The target is hemerythrin.

Target sequence: MGFEIPEPFVWDESFMVFYEELDEEHKGLFQACFDMSKDKTSKKALEKFQQVISDHFVNEETYMIRAIYPALMPHKRQHDAFLHKIEDWEAPVSDVDVIFAKDWLVNHIKTTDFKYIGKLYHAKGVTDR

Starting minibinder: AEDEEDEDEEEMRELFIAFMRYLEKVAKAEGSDDPDEIEEMVEVFMDIFKRRFEKFRRRRRDG

All structures and effects described here came from computation, and none was measured experimentally.

## Trial 1: Arg51Tyr

My read on Arg51Tyr was a probable loss in affinity, so the starting design remained the template for further edits. Arg51, on the binder's second helix, had hydrogen-bonded to target Ser54, rested against Val58 and formed a salt bridge with Glu61. Tyrosine found hydrogen bonds to target Gln51 and Asp55 instead, but these apparently could not make up for the lost charge pair and the looser packing elsewhere.

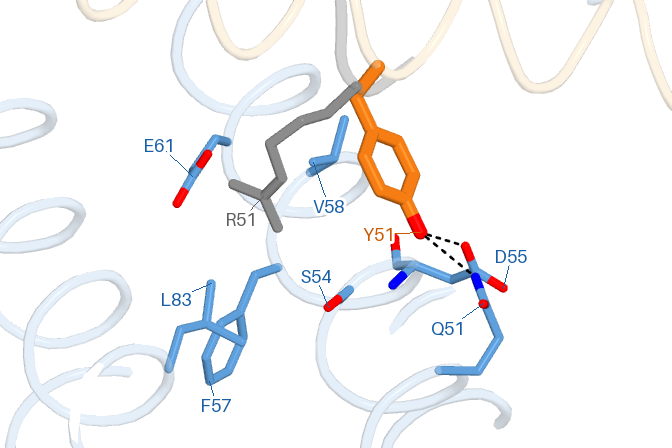
Arg51Tyr near target Ser54, Asp55 and Glu61, with the old side chain gray, the new one orange and target residues blue. Only one of the repeated predictions is pictured each time, with dashes for its possible hydrogen bonds; only those that persist from model to model count as bonds in the text.

## Trial 2: Lys25Gln

Following Lys25Gln, the complex showed essentially unchanged predicted binding, and the template stayed. Both side chains lay against target Ile68 from the binder's first helix, which suggested that the positive charge contributed little.

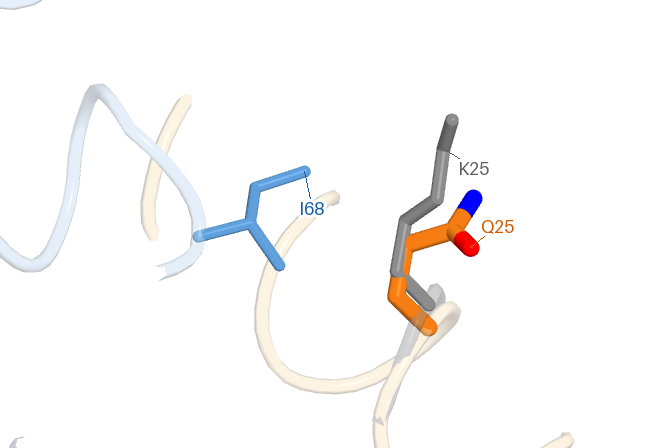
Lys25Gln beside target Ile68.

## Trial 3: Arg21Leu

With Arg21Leu, the modelled association seemed to deteriorate, and the edit was dropped. Arginine had only grazed target Ile68, and leucine merely brushed Ile68 and Val126. Nearby, binder Ala18 gained contact with target Ile65 while binder Tyr22 lost it. That exchange may have been unfavorable, and the leucine had too little to bury itself against to compensate.

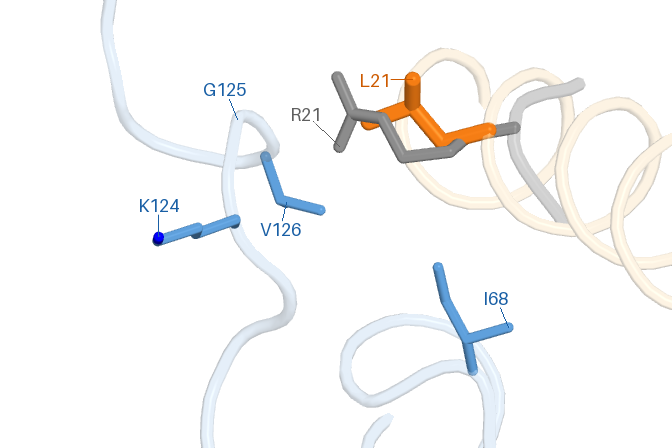
Arg21Leu with target Ile68 and Val126.

## Trial 4: Arg58His

What Arg58His produced was weaker predicted binding, so the arginine stayed. It had lain against target Gln51 and formed a salt bridge with Asp55. Histidine, shorter and mostly uncharged, kept no lasting contact with the target, which probably explained the loss.

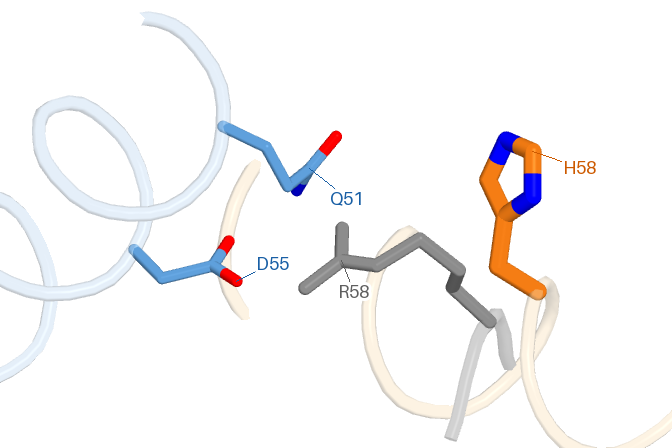
Arg58His near target Gln51 and Asp55.

## Trial 5: Ile48His

Applied to the template, Ile48His strongly disfavored binding in the prediction and was discarded. Ile48, in the middle of the second helix, had nestled among target Val58, Glu61, Ile65 and Lys76. With histidine, the binder could not be placed reliably. A polar ring was presumably a poor match for a site formed by hydrophobic side chains and the carbon stems of charged ones.

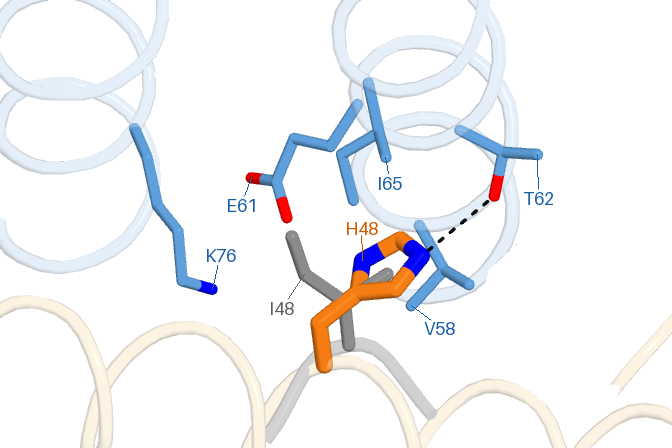
Ile48His among target Val58, Glu61, Ile65 and Lys76.

## Trial 6: Lys25Ala

The Lys25Ala variant was expected to bind on par with the template and was not adopted. Even alanine's methyl group reached target Ile68. Taken with the glutamine result, this implied that the outer part of the binder's lysine was dispensable.

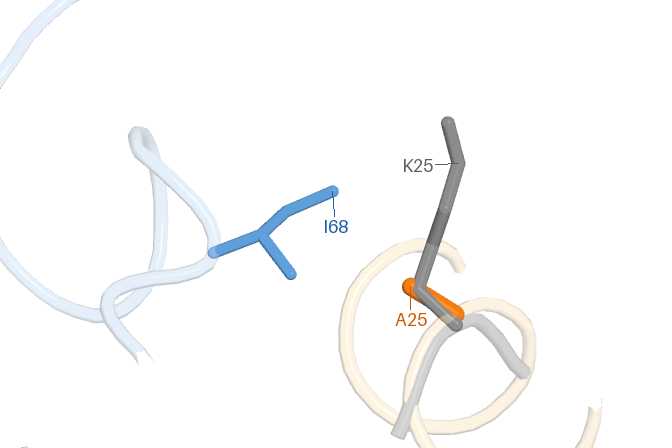
Lys25Ala next to target Ile68.

## Trial 7: Ile48Val

I read Ile48Val as a likely drop in affinity, and the template kept its isoleucine. Valine still touched target Glu61, Ile65 and Lys76 but no longer reached Val58, and binder Leu15 came away from target Thr62. Being one carbon shorter, it probably left the site underfilled.

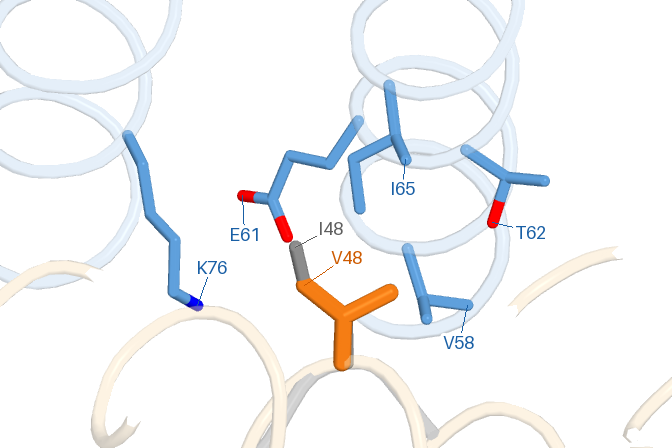
Ile48Val with target Val58, Glu61, Ile65 and Lys76.

## Trial 8: Lys55Met

After Lys55Met, the complex showed improved predicted binding, and this variant became the template. Lysine, on the second helix, had leaned on target Asp55 without forming a salt bridge. Methionine kept that contact and added target Val58, while binder Ala18 picked up target Ile65. A flexible nonpolar chain plausibly suited a spot where the charge had no firm partner.

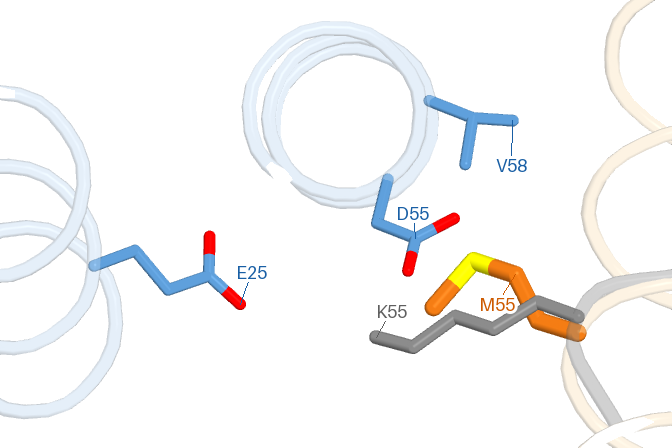
Lys55Met beside target Asp55 and Val58.

## Trial 9: Ile48Leu

With Ile48Leu, the computed association appeared to weaken, so the edit was set aside. Leucine retained target Val58, Glu61 and Ile65 but lost Lys76. Binder Leu15 and Phe45 also separated from target Thr62 and Ile65, respectively, although binder Arg52 gained target Val58. Since leucine and isoleucine are the same size, the branching pattern seemed to matter.

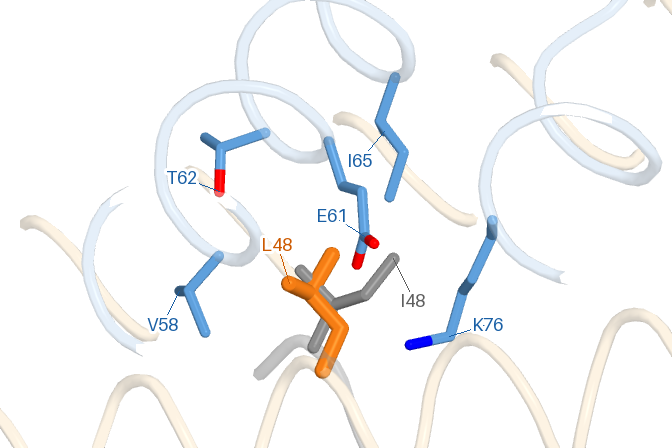
Ile48Leu among target Val58, Glu61, Ile65 and Lys76.

## Trial 10: Ile48Thr

Ile48Thr gave weaker modelled binding and was not kept. Threonine hydrogen-bonded to target Glu61 and still touched Ile65, but gave up Val58 and Lys76. It branches at the same carbon as isoleucine, so branching alone seemed insufficient, and a hydrogen bond was apparently no substitute for nonpolar bulk.

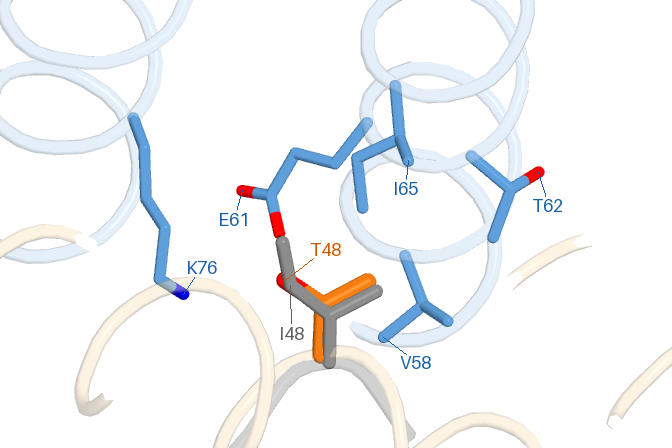
Ile48Thr with target Glu61 and Ile65.

## Trial 11: Glu7Arg/Met41Leu

Made together on the template, Glu7Arg/Met41Leu favored binding in the prediction, and both were carried forward. Position 7, on the first helix, had no persistent target contact before or after. Leu41, on the second, sat against target Met73 as methionine had. Elsewhere, binder Arg51 regained its salt bridge with target Glu61, and binder Met55 slipped off target Val58. Leucine's lower flexibility or the acidic binder's reduced negative charge could have helped, but neither edit was tested alone.

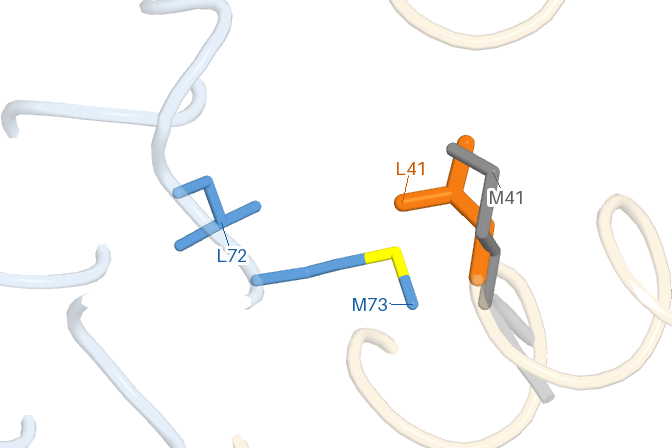
Met41Leu near target Leu72 and Met73.

## Trial 12: Ala18Pro

The Ala18Pro variant was predicted to bind far more weakly than the template and was rejected. Proline kept alanine's contacts with target Ile65 and Arg66, but it lacks the backbone hydrogen a helix needs and probably distorted the first helix. Despite new contacts with the target loop at Ile68 and Pro70, binder Glu11 lost its salt bridge to target Arg66, and binder Tyr22 and Arg52 stopped packing against target Ile65 and Asn59, respectively.

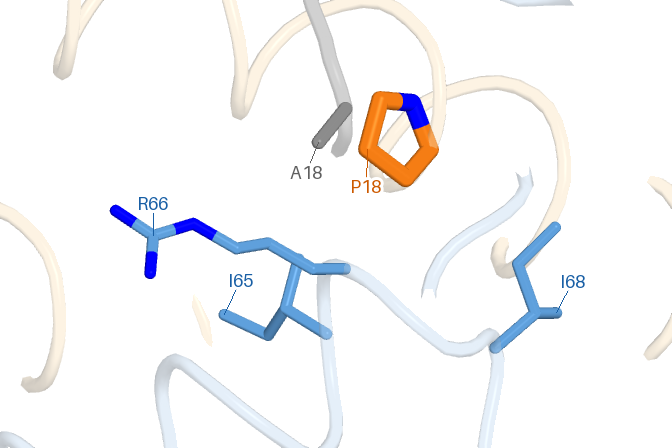
Ala18Pro beside target Ile65 and Arg66.

## Trial 13: Ile48Arg

My read on Ile48Arg was a probable steep loss in affinity, and the template stood. Isoleucine had been wedged against target Glu61, Ile65 and Lys76, whereas the arginine variant yielded no trustworthy complex. Although Glu61 offered an opposite charge, a long cationic chain presumably fitted badly in this snug space next to Lys76.

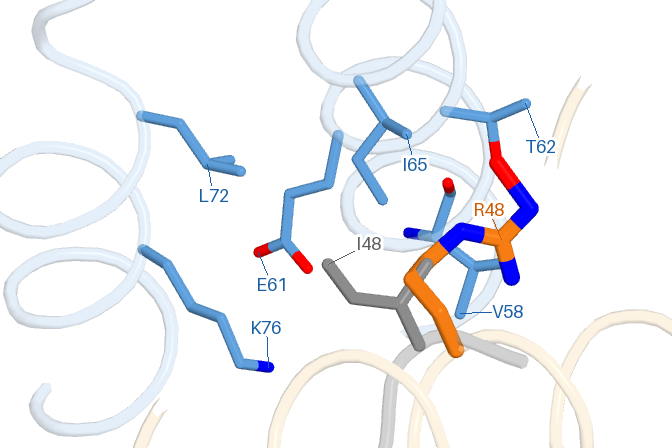
Ile48Arg among target Glu61, Ile65 and Lys76.

## Trial 14: Phe19Lys/Ile48Tyr

Following Phe19Lys/Ile48Tyr, predicted binding was severely impaired, and neither edit was retained. Phe19, on the first helix, had only skimmed target Ile65, while Ile48 had been well seated beside it. The variant had no dependable binding position. Tyrosine may have been too bulky, or lysine may have disturbed the binder's own packing, and the trial could not separate the two.

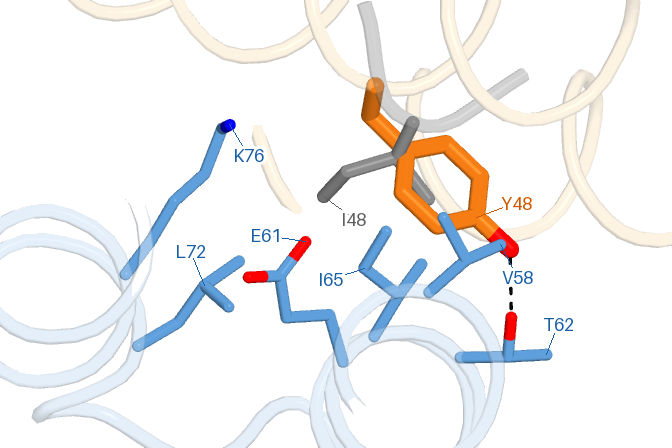
Ile48Tyr with target Glu61, Ile65 and Lys76.

## Trial 15: Arg52Leu

With Arg52Leu, the modelled association seemed to improve, making this the new template. Arginine, on the second helix, had hydrogen-bonded to target Asn59 and lain against both Asn59 and Thr62. Leucine kept only Thr62, and binder Ala18 lost target Ile65, so the contacts did not explain the gain. Possibly a compact, helix-friendly side chain cost less to bury against threonine than a flexible charged one.

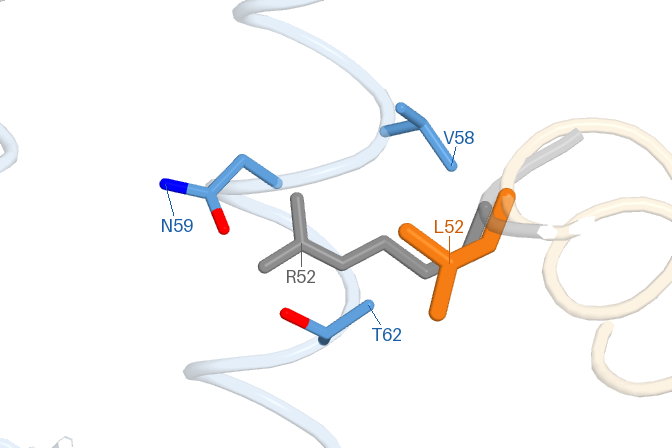
Arg52Leu near target Asn59 and Thr62.

## Trial 16: Val44Ala

Val44Ala left computed binding about the same, and the template kept its valine. From the second helix, alanine touched target Met73 and Lys76 just as valine had, so the extra methyl groups seemed to add little.

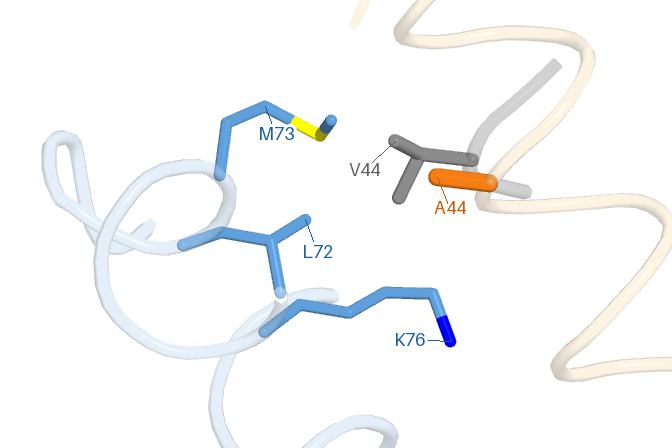
Val44Ala beside target Met73 and Lys76.

## Trial 17: Phe45Leu

On the template, Phe45Leu was predicted to disfavor binding heavily and was discarded. The phenylalanine had pressed against target Ile65, and with leucine no reliable arrangement of the complex emerged. The larger, flat ring may have been needed both to cover Ile65 and to brace the binder's helices.

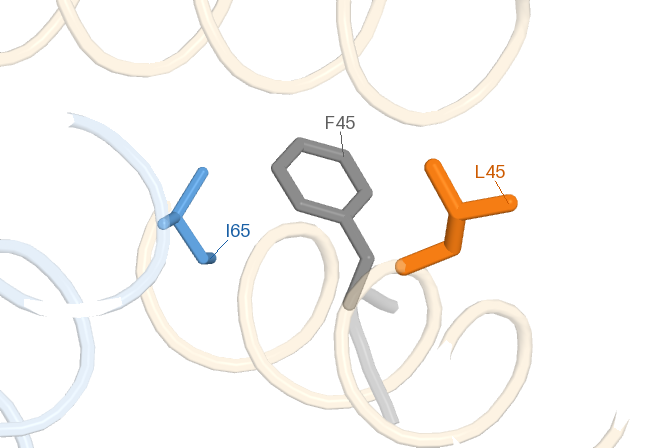
Phe45Leu, laid onto the earlier design's pose, near target Ile65.

## Trial 18: Glu39Ala

The Glu39Ala variant was expected to bind much more weakly than the template, so the glutamate stayed. It sat early in the second helix with no regular target contact, yet the alanine variant could not be positioned with confidence. The contacts offered no explanation, though an acidic residue near the start of a helix can help stabilize it.

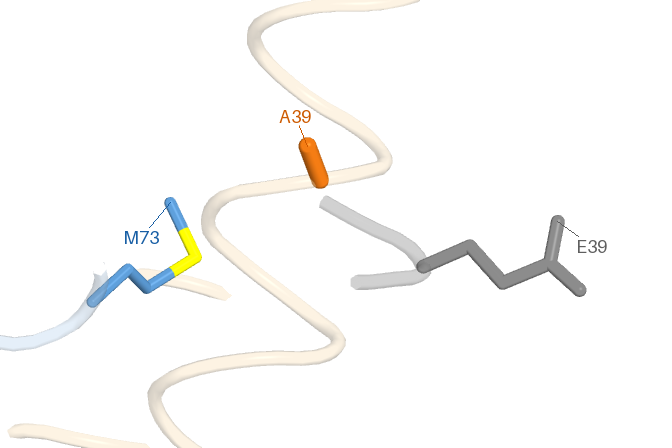
Glu39Ala, overlaid on the earlier design's pose, with target Met73.

## Trial 19: Glu10Lys/Val44Ala

I read Glu10Lys/Val44Ala as a likely large drop in affinity, and the template was unchanged. Glu10, on the first helix, had made no sustained target contact, while Val44 had touched target Met73 and Lys76. The variant gave no credible complex. Because Val44Ala alone had been neutral on this template, suspicion fell on the charge reversal or the combination, for reasons the contacts did not reveal.

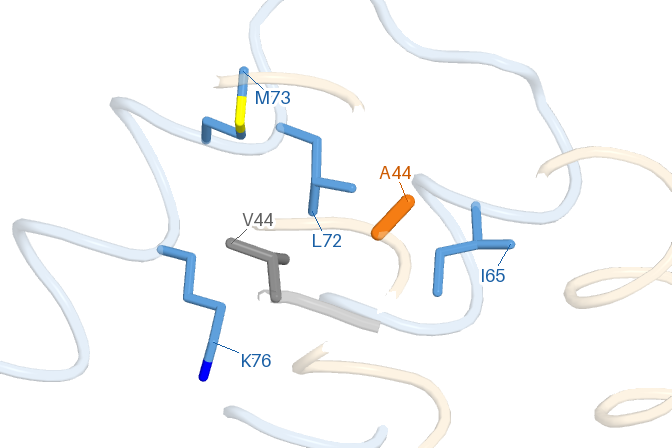
Val44Ala, laid onto the earlier design's pose, near target Met73 and Lys76.

## What the target wants

The best design came from trial 15 and carried Glu7Arg/Met41Leu/Arg52Leu/Lys55Met. It had a confidently modelled interface and was predicted to bind far better than the starting design.

Final sequence: AEDEEDRDEEEMRELFIAFMRYLEKVAKAEGSDDPDEIEELVEVFMDIFKRLFEMFRRRRRDG

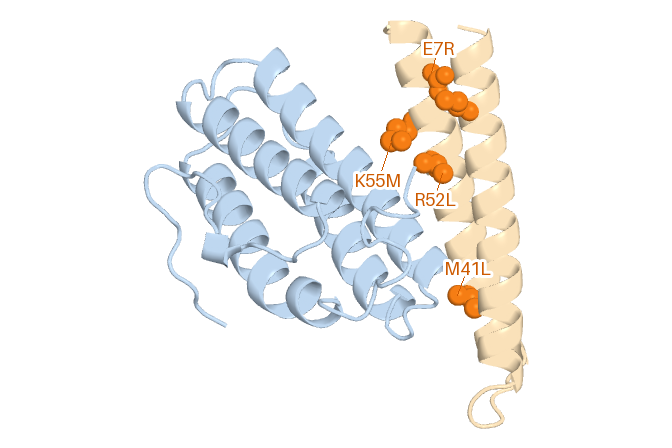
The final complex, with the target pale blue, the binder pale orange and side chains that differ from the start as orange spheres.

The predictions favored a nonpolar center around target Ile65, covered by binder Leu15, Tyr22, Phe45 and Ile48. Position 48 preferred isoleucine to every alternative tried, and position 45 preferred its aromatic ring to leucine. Binder Tyr22, never edited, also hydrogen-bonded to the backbone of target Tyr69.

Around that center, they favored arginine at binder positions 51 and 58, paired with target Glu61 and Asp55. Untested salt bridges also joined binder Glu11, Glu40, Asp47 and Arg59 to target Arg66, Arg77, Lys76 and Asp55, respectively. Where a charge had no salt bridge, a nonpolar replacement sometimes did better, as with binder Leu52 against target Thr62 and binder Met55 against target Asp55. Binder Leu41, facing target Met73, was favored in combination with Arg7, while positions 25 and 44 each tolerated alanine.

The predictions argued against reshaping or adding polarity at binder position 48, putting proline at 18 or placing leucine at 21, where it found little to cover. They also argued against treating residues away from the interface as free to change, given the results at binder Glu39 and, less certainly, Glu10.